The target is a bacterial plasmid stabilization protein.

Target sequence: MNIEFTKRFRKEFHQLANIGNLAVLVNNAIENILTAKTVSEIKNLKKMTGYKDYYRIRVGSYRIGVKIVNSTVIFSVFDHRKDIYKRFP

Starting binder sequence: MSKEEHKRKEEEVKKKFEEAKEKVKKTDSPEVKRKLRNEIKKLLEEAAFYKFSRFLIDELLQAIVDIQ

In silico complex, binder last:
Amino acid sequence: MNIEFTKRFRKEFHQLANIGNLAVLVNNAIENILTAKTVSEIKNLKKMTGYKDYYRIRVGSYRIGVKIVNSTVIFSVFDHRKDIYKRFP
Amino acid sequence: MSKEEHKRKEEEVKKKFEEAKEKVKKTDSPEVKRKLRNEIKKLLEEAAFYKFSRFLIDELLQAIVDIQ
Repeated sequence: MNIEFTKRFRKEFHQLANIGNLAVLVNNAIENILTAKTVSEIKNLKKMTGYKDYYRIRVGSYRIGVKIVNSTVIFSVFDHRKDIYKRFP
Repeated sequence: MSKEEHKRKEEEVKKKFEEAKEKVKKTDSPEVKRKLRNEIKKLLEEAAFYKFSRFLIDELLQAIVDIQ
């Protein structure tokens, strides 16, 4: 499947104090998505209850908020697991 | 590692990254692109391990996505 980054995702990801460790974990999620043929093949993915096309991906203690449309996974936000529901969708 | 060795390793990573980007421009082969993505992934892991600049790490990650 394809991947896009929003400006918001890039900004939030860049602001993190331990960006290097998180970049490696985020890259592992990217490679899984690039090899996945269907949404069900994406690891650590959960659907956001009450929202069509909105999911979260677990990355350590953080979450990537994503929108999935037309075989493209749009990385939209990056936040701590406790805070992701307050800001996404 | 000394500050001079750290700078030298970071410049080596930047050079390899630029070379990989040039190779990506010269190919339409999905298999070659996958191999180049793997090369950039290894550079990302090295940059993360040695805590190279945040700008370099962001550029490496973006390039992995762009090589699709």

All structures and binding outcomes described here were computed, not measured.

## Arg34Gln and Phe49Leu

The first mutant combined Arg34Gln and Phe49Leu, and predicted binding was stronger. Neither position, both in the binder's second helix, touched the target consistently before or after, so the contacts did not explain the gain. This mutant became the parent sequence, the basis for further changes.

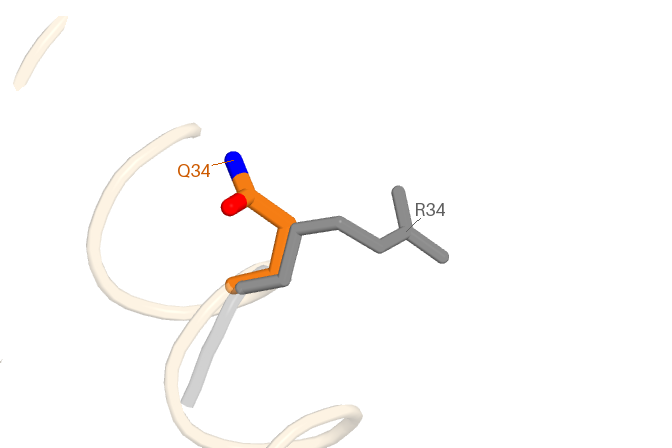
Arg34Gln, with the old side chain gray and the new one orange; target residues, blue in close-ups, are too distant to appear here. Dashes in these pictures mark polar contacts in a single prediction; the text counts only contacts that most of the models share.

## Ser53Asp and Val65Thr

With Ser53Asp and Val65Thr, predicted affinity increased greatly. Binder loop residue 53 gained a glancing contact with target His14. In the third helix, Thr65 kept valine's packing against target Ile3 and Phe5 but lost Ile30. The binder also shifted, and its Arg37 formed a salt bridge with target Glu31. The new seating may have helped, though neither change could be credited alone. Both were carried forward.

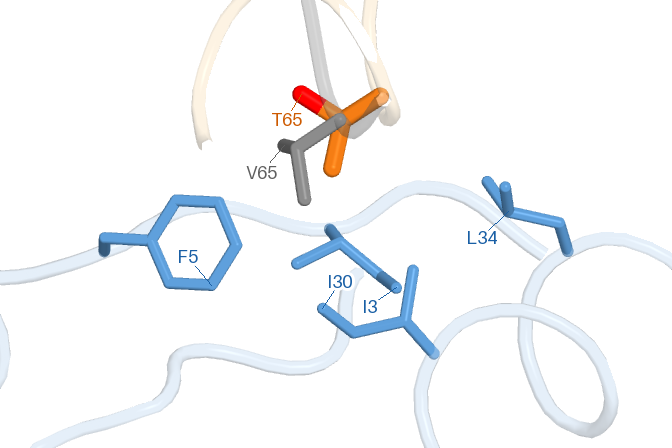
Val65Thr beside target Ile3, Phe5, Ile30 and Leu34.

## Leu49Asp and Arg54Asn

Leu49Asp with Arg54Asn was predicted to weaken binding sharply. Binder Leu49 had grazed target Asn18, while Arg54, in the third helix, had rested against target Lys11 and His14. The mutant could not be placed reliably on the target, leaving the cause unclear, and the parent sequence stayed.

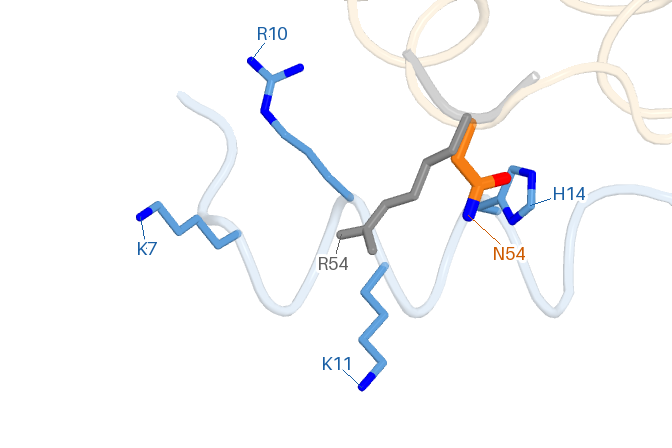
Arg54Asn overlaid on the parent's pose, near target Lys7, Arg10, Lys11 and His14.

## Leu61Trp and Gln68Tyr

The mutant carrying Leu61Trp and Gln68Tyr was far inferior by the score and was dropped. Leu61, in the binder's third helix, had nestled against target Phe5 and Phe13, whereas the terminal Gln68 only brushed target Asn2 and Leu34. No dependable complex emerged. Tryptophan may have been too bulky for the leucine's site, but its effect was not isolated.

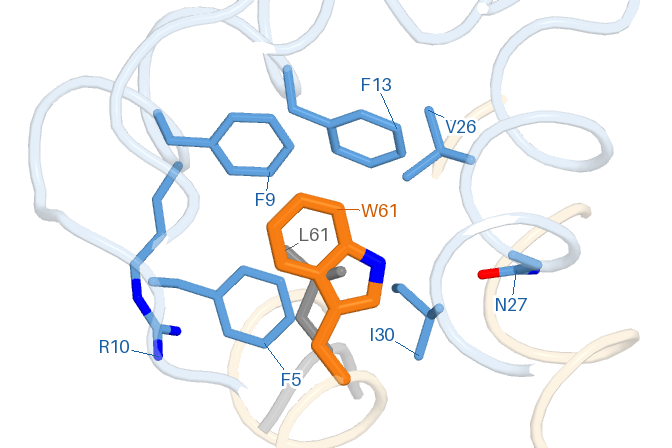
Leu61Trp among target residues including Phe5, Phe13, Val26 and Ile30.

## Lys41Arg and Asp58Glu

Predicted binding was much weaker after Lys41Arg and Asp58Glu, and neither was kept. Lys41, in the binder's second helix, had contacted target Asn27 and paired with Glu31, and binder Asp58 had lain against target Arg10. Both changes preserved charge, yet the binding arrangement became uncertain, suggesting that length or shape mattered at one or both sites.

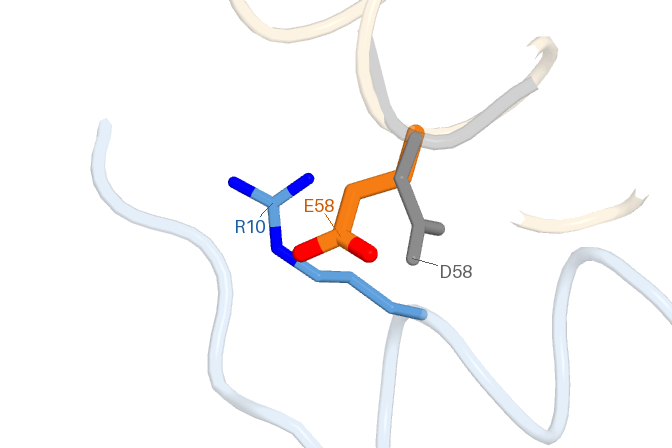
Asp58Glu superimposed on the parent's pose, beside target Arg10.

## Phe52Leu and Gln62Gly

Phe52Leu and Gln62Gly together decreased predicted affinity steeply. Binder loop residue 52 lost a backbone hydrogen bond with target His14, and residue 62 lost its hydrogen bond to target Arg10. Flexible glycine may also have destabilized the third helix. The parent sequence was retained.

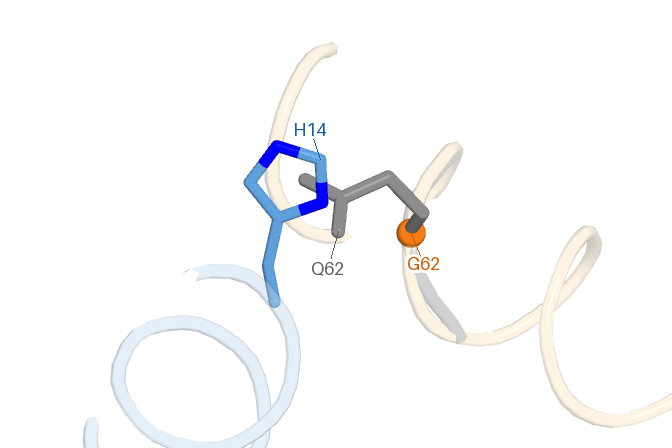
Gln62Gly near target His14, with the earlier binder overlaid on the new pose.

## Lys51Leu

Lys51Leu left predicted binding about the same. In the binder's loop, leucine still leaned on target Asn18 but gave up lysine's hydrogen bond to the backbone of target Gln15. That bond apparently added little, as is common for exposed bonds that compete with water. The change was not adopted.

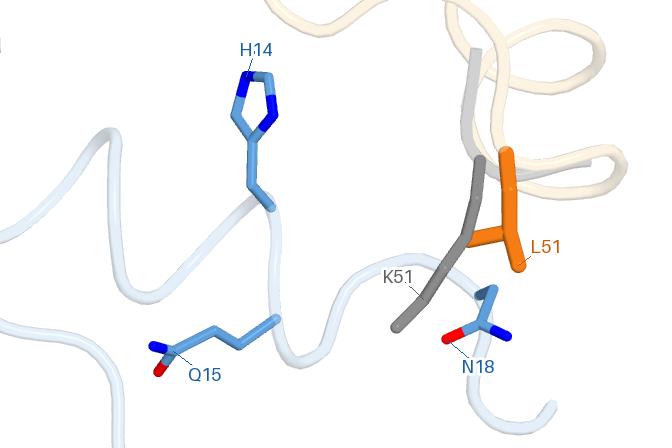
Lys51Leu with target His14, Gln15 and Asn18.

## Arg54Glu

The Arg54Glu mutant was predicted to bind more tightly. Arginine had lain against target Lys11 and His14. Glutamate kept only the His14 contact, and binder Asp58 gained a hydrogen bond to that histidine. Removing a positive charge near target Lys7, Arg10 and Lys11 plausibly relieved repulsion. This mutant became the parent sequence.

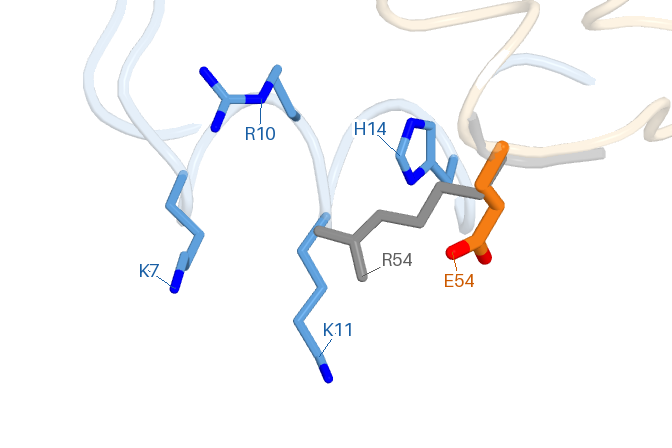
Arg54Glu facing target Lys7, Arg10, Lys11 and His14.

## Glu54Lys and Asp58Ser

Combining Glu54Lys with Asp58Ser made predicted binding far weaker. Both binder acids had contacted target His14, and Asp58 had formed a salt bridge with target Arg10. The mutant had no trustworthy placement and was discarded. Losing two acids while adding a lysine probably suited this positively charged surface poorly.

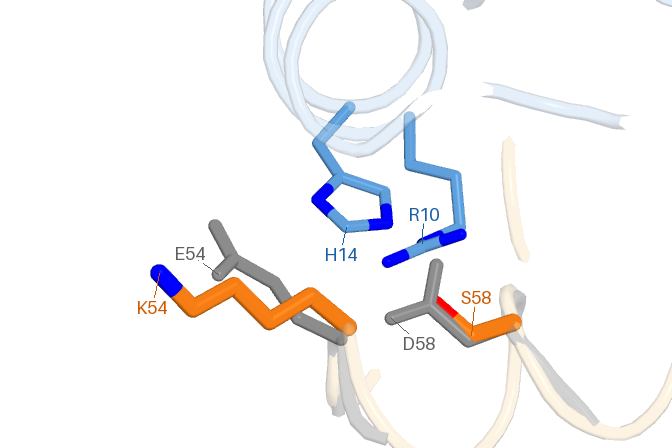
Asp58Ser and Glu54Lys mapped onto the parent's pose, with target Arg10 and His14.

## Arg37Lys and Glu54Pro

Arg37Lys plus Glu54Pro was predicted to weaken binding substantially. Arg37, in the binder's second helix, had formed a salt bridge with target Glu31 and packed against Leu34; lysine merely skimmed Leu34. Binder Pro54 still touched target His14, but proline restricts the backbone and may have disturbed the third helix. Either change could have been responsible, and neither was kept.

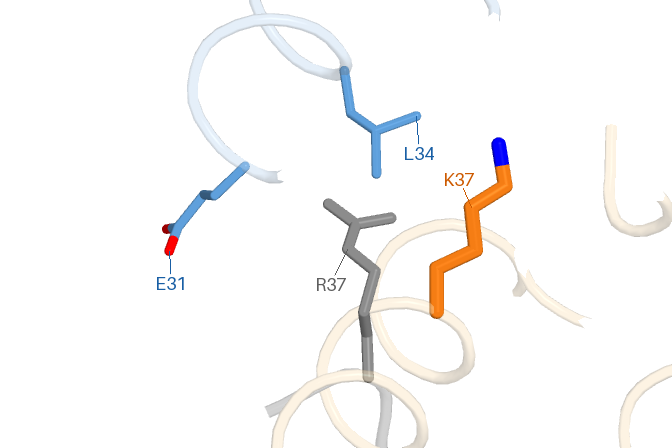
Arg37Lys next to target Glu31 and Leu34.

## Lys41Glu and Leu44Val

Predicted affinity was essentially unchanged by Lys41Glu and Leu44Val. Binder Glu41 preserved the contacts with target Asn27, but the salt bridge to target Glu31 gave way to neighboring like charges. Val44, also in the second helix, touched target Phe13 as leucine had. The lost bridge seemed dispensable here, perhaps because binder Arg37 also engaged Glu31. The parent sequence stood.

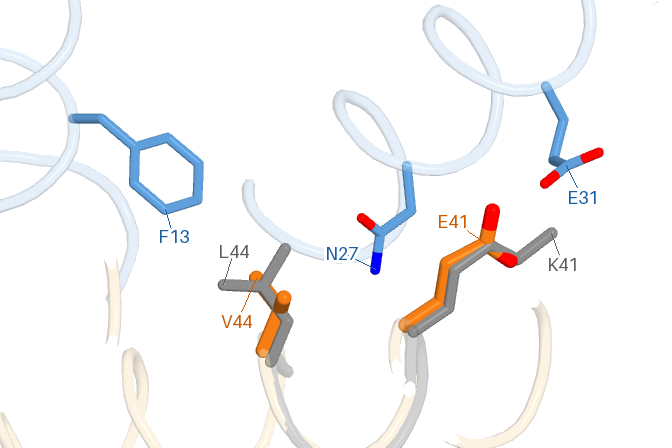
Lys41Glu and Leu44Val with target Phe13, Asn27 and Glu31.

## Lys41Tyr and Leu61Tyr

The pair Lys41Tyr and Leu61Tyr proved far inferior by the score. Binder Tyr41 replaced the salt bridge to target Glu31 with a hydrogen bond. Binder Tyr61 kept target Phe5 but left Phe13 for Arg10 and His14. The whole binder moved, and its Leu44 also lost Phe13. The larger rings may have pushed it off this hydrophobic patch, and both were rejected.

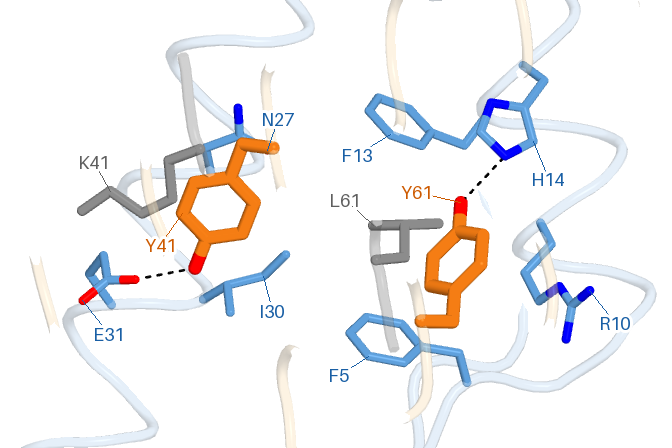
Leu61Tyr and Lys41Tyr amid target residues including Phe5, Phe13, His14 and Glu31.

## Ile57Ser

Ile57Ser alone caused a large decrease in predicted affinity and was set aside. Ile57, in the binder's third helix, had packed against target Phe13 and His14, and with serine no convincing complex was found. A small polar side chain presumably could not cover those rings as isoleucine did.

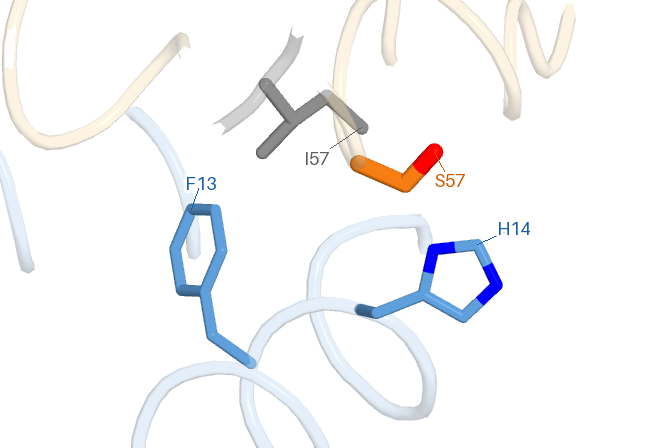
Ile57Ser opposite target Phe13 and His14.

## Glu54Gln and Thr65Ala

With Glu54Gln and Thr65Ala, predicted binding held roughly steady. Binder Gln54 still met target His14, and binder Ala65 still reached target Ile3 and Phe5, although the hydrogen bond from binder Asp58 to His14 disappeared. Unless the changes offset each other, neither the charge at 54 nor the hydroxyl at 65 was essential. The parent sequence remained in place.

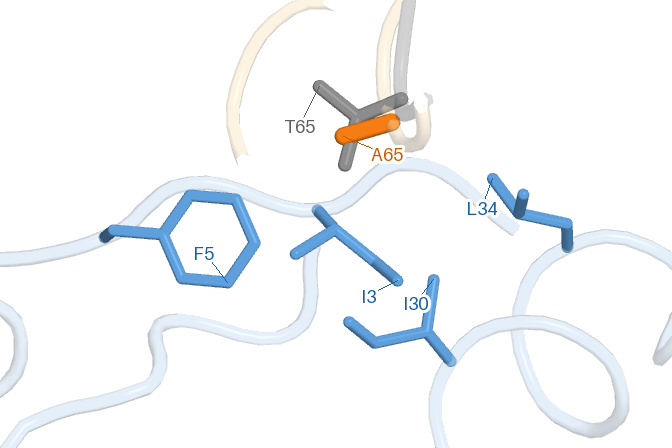
Thr65Ala near target Ile3, Phe5, Ile30 and Leu34.

## Gln34Arg and Glu45Asp

A mutant with Gln34Arg and Glu45Asp was predicted to bind much more weakly. In the current parent, binder Gln34 hydrogen-bonded to target Glu31, whereas arginine made no lasting contact. Further along the second helix, the shorter Asp45 retained target Val24 and the hydrogen bond to Asn27 but lost Ala23. Either loss may have contributed, and the pair was dropped.

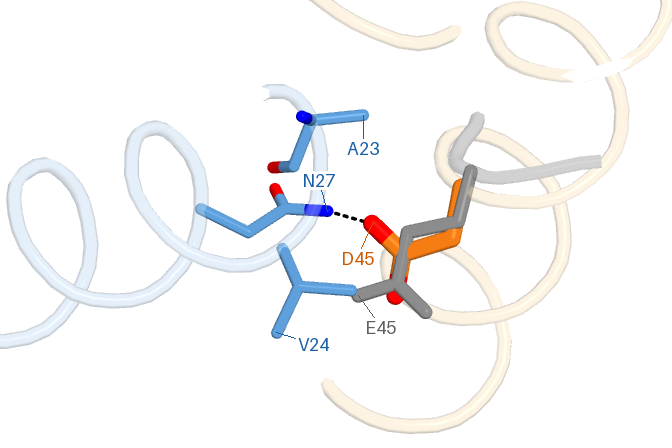
Glu45Asp alongside target Ala23, Val24 and Asn27.

## Ala48Leu and Ile64Thr

Ala48Leu and Ile64Thr made predicted binding far weaker and were not retained. Binder residue 48, in the second helix, still sat against target Phe13 and Ala17, and residue 64, in the third, still only grazed the target. However, binder Gln34, Arg37 and Lys51 lost contacts. Leucine might have acted as a wedge, or threonine might have weakened its helix.

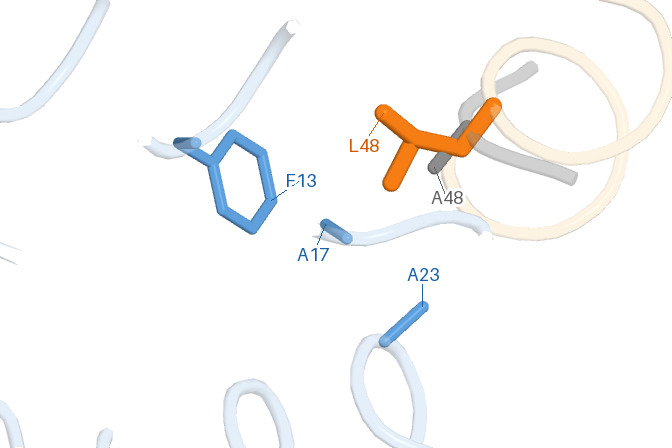
Ala48Leu against target Phe13, Ala17 and Ala23.

## Asp58Glu

On its own, Asp58Glu decreased predicted affinity. Glutamate still lay against target Arg10 but lost both the salt bridge to it and the hydrogen bond to target His14. The extra methylene group probably carried the carboxylate out of position, and the binder kept Asp58.

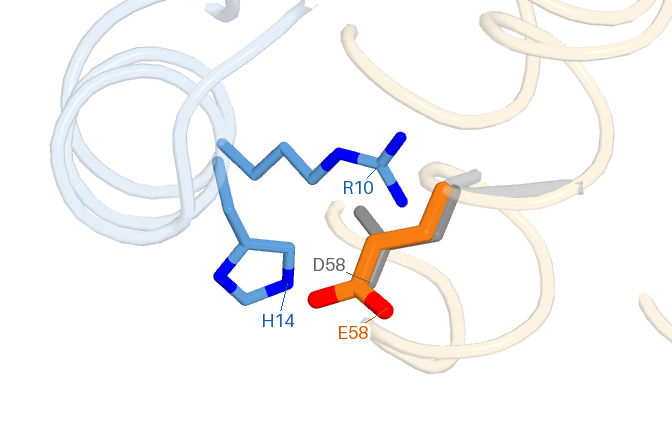
Asp58Glu with target Arg10 and His14.

## Leu44Phe and Glu45Tyr

Leu44Phe together with Glu45Tyr was predicted to weaken binding greatly. Binder Phe44 kept target Phe13 and added Asn27, while binder Tyr45 kept target Ala23 and Val24 but lost the hydrogen bond to Asn27. Binder Gln34, Arg37 and Ala48 also lost contacts, suggesting that the added bulk disturbed how the second helix sat. Neither change was adopted.

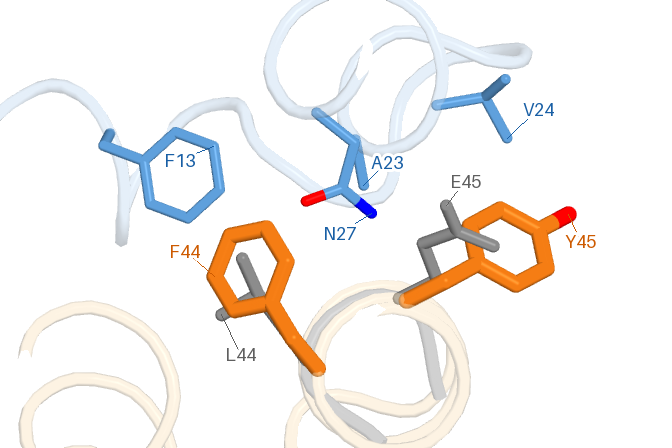
Glu45Tyr and Leu44Phe beside target Phe13, Ala23, Val24 and Asn27.

## The resulting design

The best design was the Arg54Glu mutant, which also carried Arg34Gln, Phe49Leu, Ser53Asp and Val65Thr. Its predicted binding was far stronger than that of the starting binder, and its interface was modelled with confidence.

Final binder sequence: MSKEEHKRKEEEVKKKFEEAKEKVKKTDSPEVKQKLRNEIKKLLEEAALYKFDEFLIDELLQAITDIQ

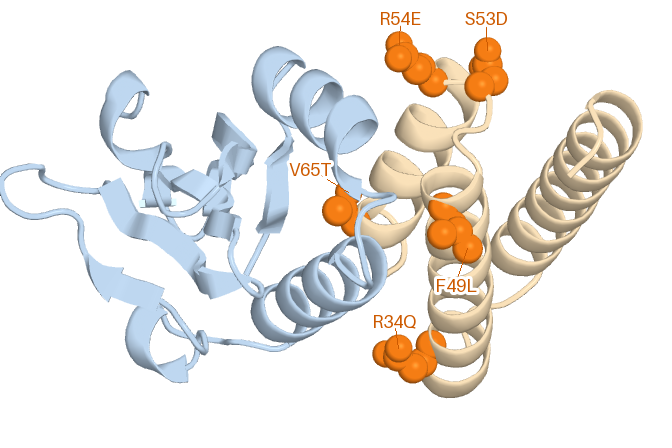
The final complex, with the target pale blue, the binder pale orange and side chains that differ from the start as orange spheres.

## What the predictions favored

The predictions favored compact, largely nonpolar side chains over the target's hydrophobic patch: binder Leu44, Ala48, Ile57 and Leu61 around target Phe13, with Thr65 against target Ile3 and Phe5. The clearest evidence was for Ile57, which was changed alone.

Polar contacts flanked this core. Binder position 58 favored aspartate over glutamate for engaging target Arg10 and His14, and position 54 favored glutamate over arginine, with glutamine apparently tolerated. Binder Gln34, Arg37 and Glu45 supplied hydrogen bonds and a salt bridge to target Glu31 and Asn27, although they were only tested in double mutants. The binder's lysines at 41 and 51 appeared more replaceable.

The predictions argued against a small polar residue at binder position 57, a longer acid at 58 and positive charge at 54. Less certainly, since these came with other changes, they disfavored aromatic rings at 41, 44, 45 and 61, extra bulk at 48, and glycine or proline in the third helix.